# Editing a nanobody against a GYD domain protein

We begin with a 118-residue nanobody that sits across a helix, a loop and the neighbouring strands of a GYD domain-containing protein from Burkholderiaceae. All structures and binding effects here are computed rather than measured, and may be mistaken.

The target: MPEFILMTRLSPEALRSPVNAEAHEERALERIARACPGVEWKHSYAMLGQYDFLDIFSAPDLQTAMRVSALMRTLGRAHSEVWPAIPRKDFHTIIAAMS

The starting nanobody: QWQLVESGGGLVQAGGSLRLSCTASGFISEFKIIGWYRQTAGNEREWVAFIIGRDYLKYADSVKGRFTISRDNAKNTVYLQMNSLKPEDTAVYYCAAKLGYRSVIKHWGQGTPVTVSS

Predicted starting complex, target first:
Amino acid sequence: MPEFILMTRLSPEALRSPVNAEAHEERALERIARACPGVEWKHSYAMLGQYDFLDIFSAPDLQTAMRVSALMRTLGRAHSEVWPAIPRKDFHTIIAAMS
Amino acid sequence: QWQLVESGGGLVQAGGSLRLSCTASGFISEFKIIGWYRQTAGNEREWVAFIIGRDYLKYADSVKGRFTISRDNAKNTVYLQMNSLKPEDTAVYYCAAKLGYRSVIKHWGQGTPVTVSS
């Protein structure tokens, strides 16, 4: 099942009220569970950089992954992006086929 | 270390009914997601029905209108009422649960077999 990287950045307002930020995230995650039953969370990291959180999930298709991002951006009240991803080893297979 | 235990499976004729039960070693009210999967021989487990949060119910299209999931926190039990059973409902049924909406770990029961004869 394809994997996607979810990058999330909290607003300055959210950082001043961590309890409210957690409540919005919980609401978004609950809605994702309702609307996207094929989503499986694989990893979650807090980061040092321009994004605050990196989550890895699998989803059955692109439409489902887009719905995850939309729910995080609306109900989660956070900037988020979703990037499709493959294991690095599989990228080597793609490059080898180009010769 | 959560333990989930299913019961209520068995042999039933097409058109019949069964009620599956799932109990947990801790409180089932602590799970954010709890429900049922099934697996036919040679196939991957597929979701059937689950409870999300307090009272949001979700059903697979193949079972809508025939199956009902419910939770009784006082009895610490989740039920799957299966009505109008068909031979294609024959599978091993698993209780599964997650403590958080984003939990990586899913807790599984050992499964209870259901056979629907034609």

Numbering runs sequentially along each chain, without an antibody scheme. In the binder's CDR3, Y101 lies on the target helix, R102 pairs with target E25 and D55, V104 meets target K42, and K106 pairs with target E40. In CDR2, I52, Y56 and K58 gather around target R34. Framework W47 rests on target P37, and K32 in CDR1 pairs with target E26.

We compare each variant with the incumbent, the best design so far. Edits always refer to the binder.

## I52W and Y56W

In CDR2, I52 touches target A33 and R34, and Y56 lies against R34. With tryptophan at both positions, the variant ranks far worse. No reliable pose emerges, but two bulky rings may be too much for this stretch of helix.

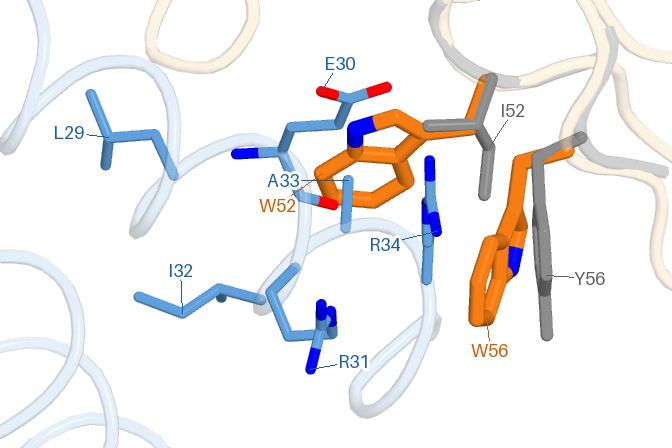
I52W and Y56W laid onto the incumbent's pose near target A33 and R34, with old side chains gray, new ones orange and target residues blue. Each close-up shows one of several predicted models, with close polar atoms joined by dashes; the text goes by what most predictions agree on, which may be fewer bonds.

## Y56E, R102L and K106N

These edits replace the tyrosine on target R34, the arginine bridging target E25 and D55, and the lysine paired with target E40. The modelled interaction gets much weaker. The binder's placement becomes uncertain; removing salt bridges is a plausible cause, though we cannot separate the edits.

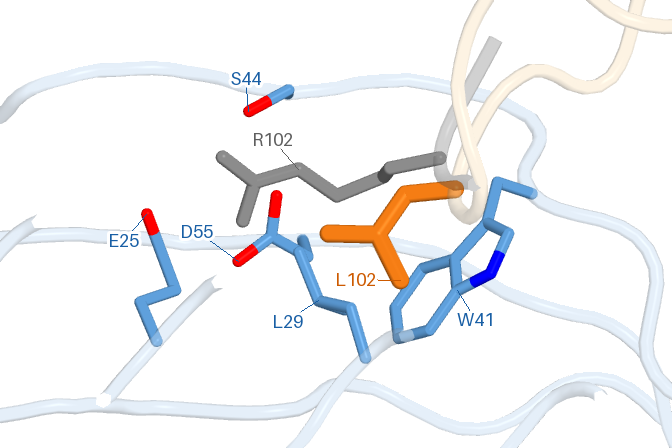
R102L overlaid on the incumbent's pose, with target E25, L29, W41 and D55.

## K106T

Now CDR3's K106 changes alone, giving up its salt bridge to target E40. The variant ranks better and becomes the incumbent. T106 makes no lasting target contact, but binder Y101 gains a backbone hydrogen bond to target W41. Perhaps the shorter side chain lets the loop settle against the strand.

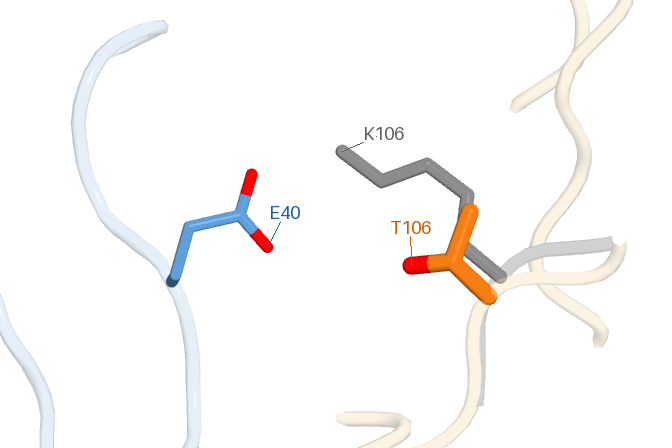
K106T beside target E40.

## E30R, R54E and Y56G

Binder E30 in CDR1 and R54 in CDR2 have no stable target contact, while Y56 rests on target R34. The combination is predicted to be advantageous, and we carry it forward.

R30 stays off the target, and E54 and G56 only graze R34. That target arginine, however, gains a salt bridge with the binder's own D55, a backbone hydrogen bond with I52 and packing from K58. A more negative CDR2 may suit it, although no edit is isolated.

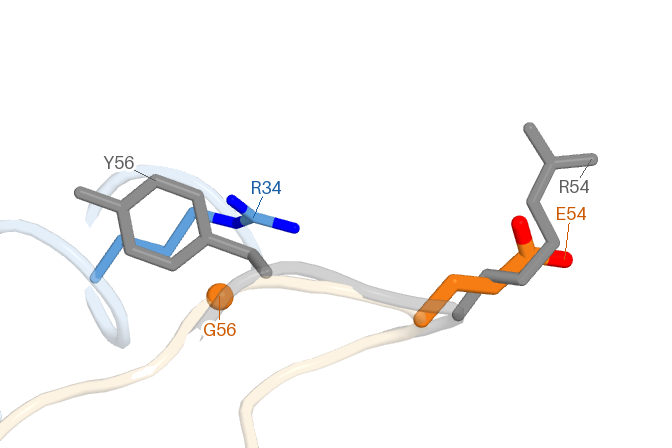
Y56G and R54E around target R34.

## G53Y

G53 in CDR2 just brushes target E30 and R34. Tyrosine here is predicted to be severely damaging. There is no dependable pose to inspect, but glycine may be needed because space is tight or the turn demands an unusual backbone shape.

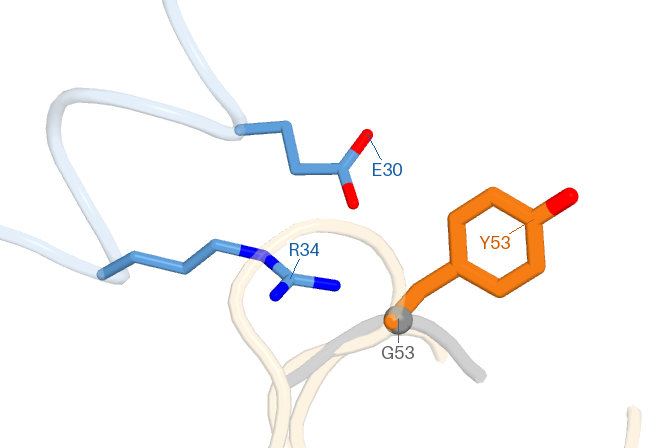
G53Y placed on the incumbent's pose, near target E30 and R34.

## G56Y and K58V

G56 skims target R34, while K58, also in CDR2, hydrogen-bonds to that residue's backbone and lies against it and target P37. The modelled interaction gets stronger, giving us a new incumbent.

The restored Y56 rests on R34, and V58 touches R34 and P37. The lysine's hydrogen bond goes, as do the bonds from binder I52 and D55 to R34 and the salt bridge from binder K32 to target E26. Better packing seems to outweigh these polar losses, with the credit belonging to the pair.

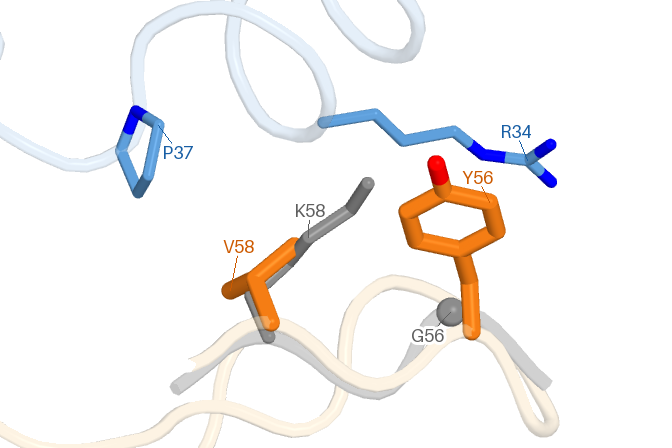
K58V and G56Y with target R34 and P37.

## Y101M and V104W

In CDR3, Y101 covers target E26, L29 and E30 and makes its backbone bond to W41; V104 meets target W41, K42 and H43. This variant ranks far below the incumbent. M101 retains only L29 and E30, while W104 touches target K42 and S44. Both positions lose W41, suggesting that the loop sits less snugly.

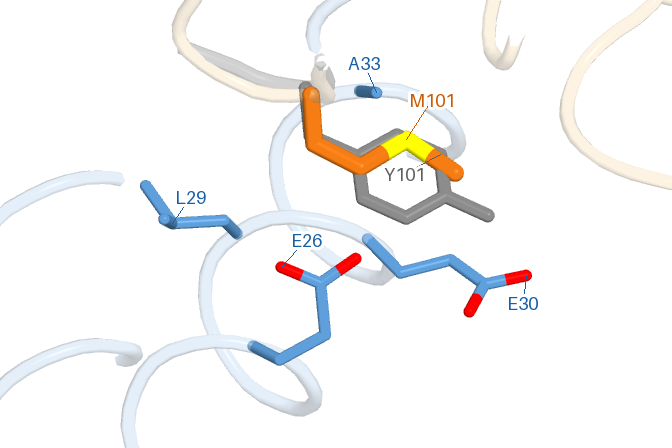
Y101M against target E26, L29, E30 and A33.

## Y56D and Y101K

Charges replace the tyrosine on target R34 and the one over target E26, L29 and E30. The result is a much weaker modelled interaction. No convincing arrangement is found. Although each charge looks complementary to its neighbours, exposed ion pairs may not repay the loss of aromatic packing.

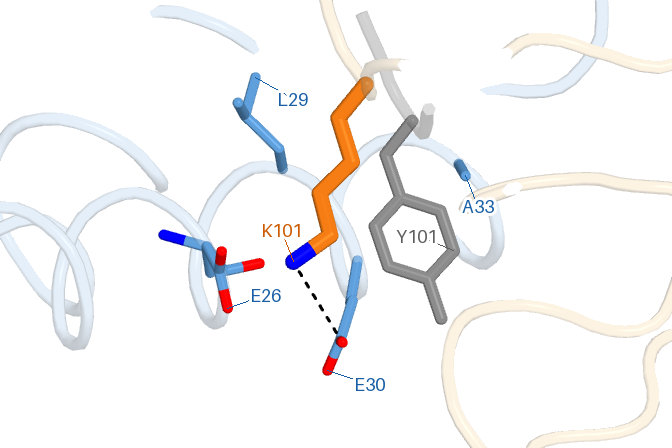
Y101K with target E26, L29, E30 and A33.

## V58L

V58, touching target R34 and P37, grows by one carbon. The variant ranks worse. L58 keeps P37 but loses R34, and packing also disappears between binder Y37 and target E40, and between binder F50 and P37. Leucine's longer reach probably nudges the neighbouring surfaces apart.

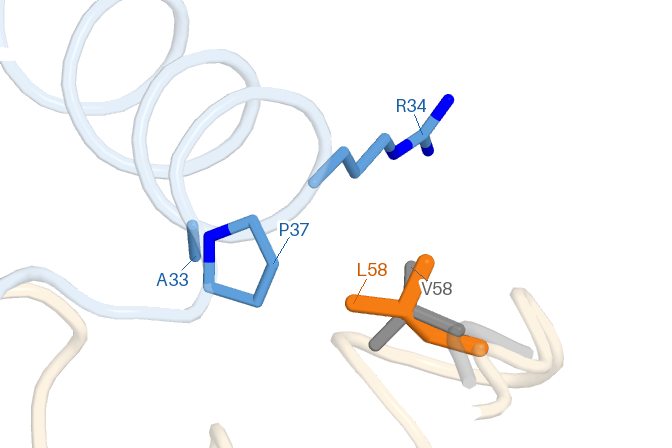
V58L near target A33, R34 and P37.

## G53Y and Y101F

G53 lightly touches target E30, and Y101 spans target E26, L29 and E30. Together the edits are predicted to be highly damaging, and the pose is unresolved. G53Y alone does similar harm in an earlier incumbent, so we cannot tell whether the hydroxyl of Y101 matters.

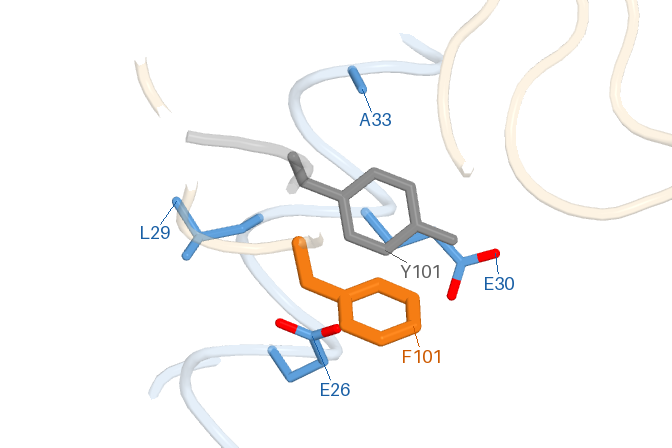
Y101F superimposed on the incumbent's pose, by target E26, L29 and E30.

## I52L and Y56R

Back in CDR2, I52 contacts target A33 and R34, and Y56 contacts R34. The modelled interaction weakens. L52 keeps the same partners, while R56 forms a salt bridge with target E30 and still lies against R34. Repulsion between the arginines may outweigh the new bridge, though leucine's shape could contribute.

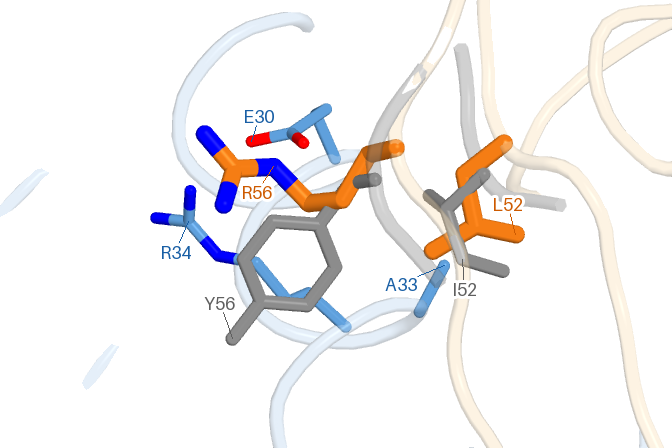
I52L and Y56R with target E30, A33 and R34.

## Y101N and R102Y

Y101 lies along the target helix, and R102 bridges target E25 and D55 while leaning on L29 and W41. Changing both ranks far worse. We get no trustworthy pose, plausibly because the tip of CDR3 loses both its fit and its charge.

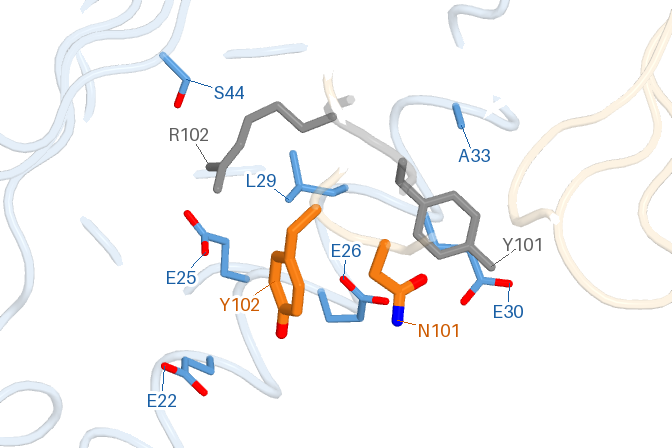
R102Y and Y101N laid onto the incumbent's pose, near target E25, E26, L29 and E30.

## K32Y

In the incumbent, K32 of CDR1 makes only glancing contact with target E26. Tyrosine makes the modelled interaction far weaker, with no settled pose. So faint a contact does not explain the result; the charge near an acidic helix may matter, or the ring may not fit.

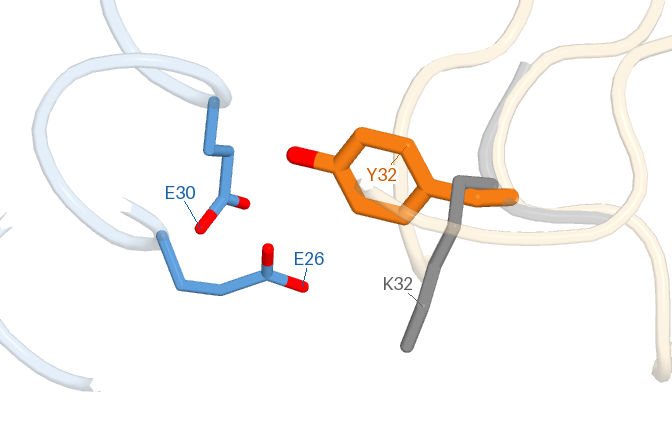
K32Y overlaid on the incumbent's pose, beside target E26 and E30.

## R102Y

Here R102, the partner of target E25 and D55, changes by itself. The edit is predicted to be very damaging, and the binder cannot be placed reliably. Tyrosine could offer packing but has no positive charge, which points to the salt bridges as important.

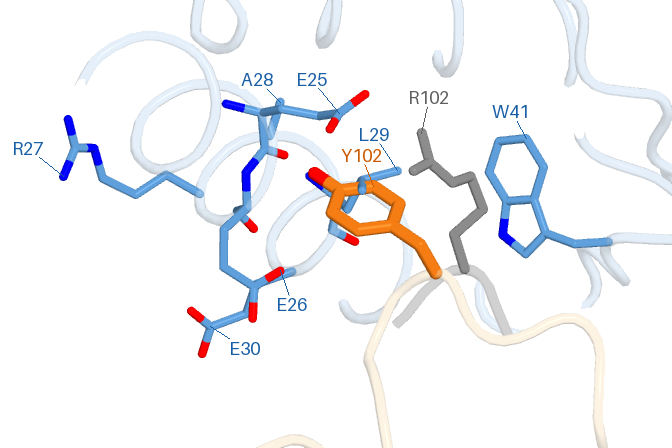
R102Y placed on the incumbent's pose, with target E25, L29 and W41.

## I52V and V58K

We shorten I52, which touches target A33 and R34, and return lysine to position 58, where valine touches target R34 and P37. This ranks worse. V52 keeps its partners. K58 touches R34 and regains the bond to its backbone but misses P37, and binder Y37 stops packing against target E40. Again, nonpolar fit seems worth more than that bond, although I52V may share the blame.

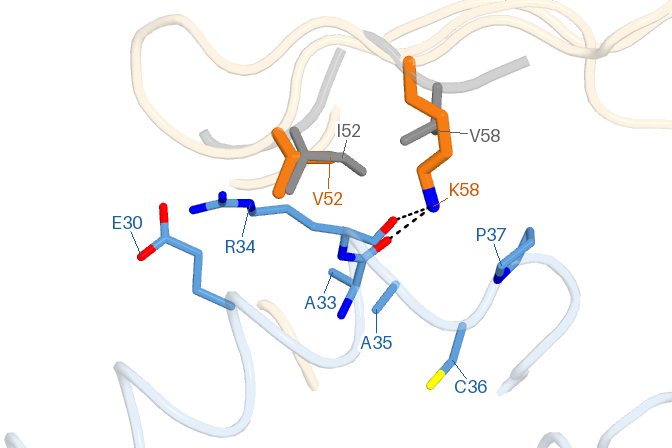
I52V and V58K near target A33, R34 and P37.

## I52E and Y101R

Both positions rest on the target helix, I52 at A33 and R34, and Y101 at E26, L29 and E30. With charges in their place, the modelled interaction weakens sharply. No clear pose results; burying charged groups against alanine and leucine is probably costly.

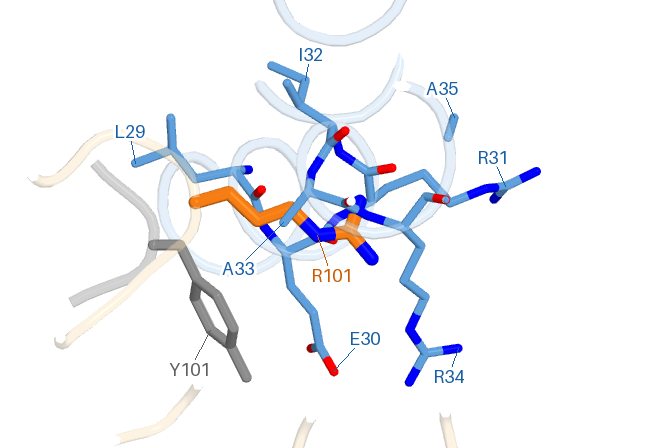
Y101R superimposed on the incumbent's pose, along target L29, E30, A33 and R34.

## Y56N and R102D

Y56 leans on target R34, and R102 pairs with target E25 and D55. The variant ranks much worse and has no credible pose. Aspartate would bring negative charge toward an acidic patch, a likely penalty on top of any lost tyrosine packing.

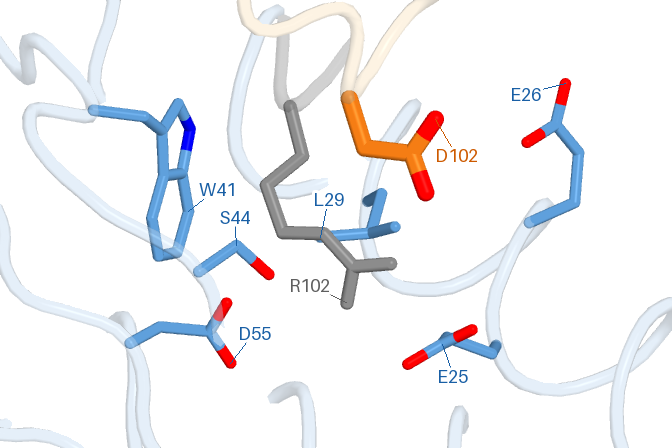
R102D laid onto the incumbent's pose, near target E25, W41 and D55.

## V58Q and I105D

V58 sits against target R34 and P37, whereas I105 in CDR3 has no persistent target contact. The pair is predicted to be damaging. Q58 trades its packing for a hydrogen bond to the R34 backbone, and binder F50 loses P37. That fits a preference for valine, though D105, still off the target, could disturb its own loop.

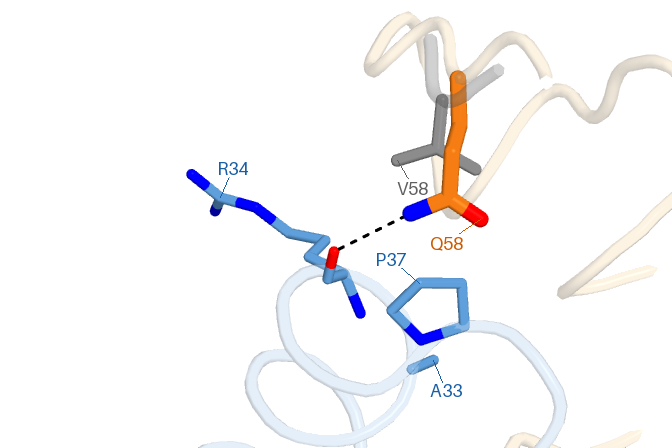
V58Q beside target A33, R34 and P37.

## Y101I, R102E and V104S

In CDR3, Y101 covers the target helix, R102 holds target E25 and D55, and V104 meets target W41 through H43. Replacing all three leaves a far weaker modelled interaction and an undetermined pose. Charge reversal and reduced packing could both contribute.

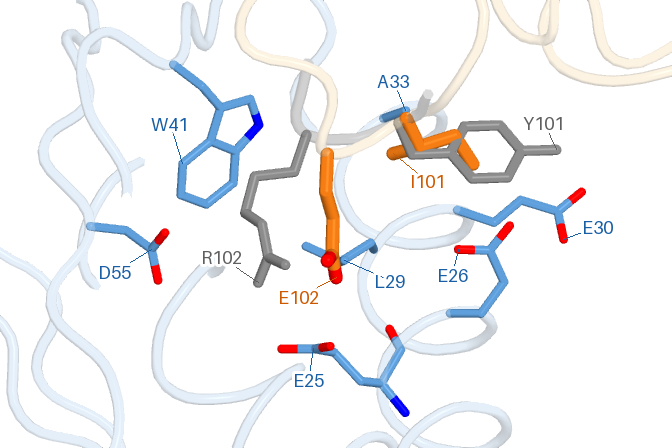
Y101I and R102E overlaid on the incumbent's pose, with target E25, L29, W41 and D55.

## The overall best: E30R, R54E, K58V and K106T

The best design is the incumbent formed by G56Y and K58V, and it ranks far better than the start. Position 56 is back at tyrosine, leaving four net edits and a confidently predicted interface.

Its sequence: QWQLVESGGGLVQAGGSLRLSCTASGFISRFKIIGWYRQTAGNEREWVAFIIGEDYLVYADSVKGRFTISRDNAKNTVYLQMNSLKPEDTAVYYCAAKLGYRSVITHWGQGTPVTVSS

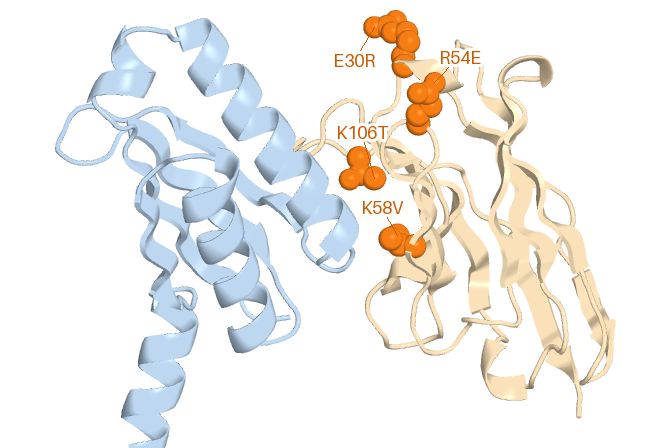
The whole final complex, with the target pale blue, the binder pale orange and side chains that differ from the start as orange spheres.

## What this target wants

In CDR3, the predictions favor arginine at 102, reaching target E25 and D55 across L29 and W41. They also favor tyrosine at 101 on the helix and a compact valine at 104 on the strand, though those positions change only alongside others. Threonine is preferred to lysine at 106; in the best design, binder Y37 and K98 engage target E40.

Around target A33, R34 and P37, the predictions favor close packing from binder W47, F50, I52, Y56 and V58. Position 58 appears to want a short, branched, nonpolar side chain, even at the price of a hydrogen bond.

They argue against a bulky ring in place of binder G53 or K32, against losing the positive charge at 102, and against exchanging the packing residues for charged ones merely because an opposite charge lies nearby.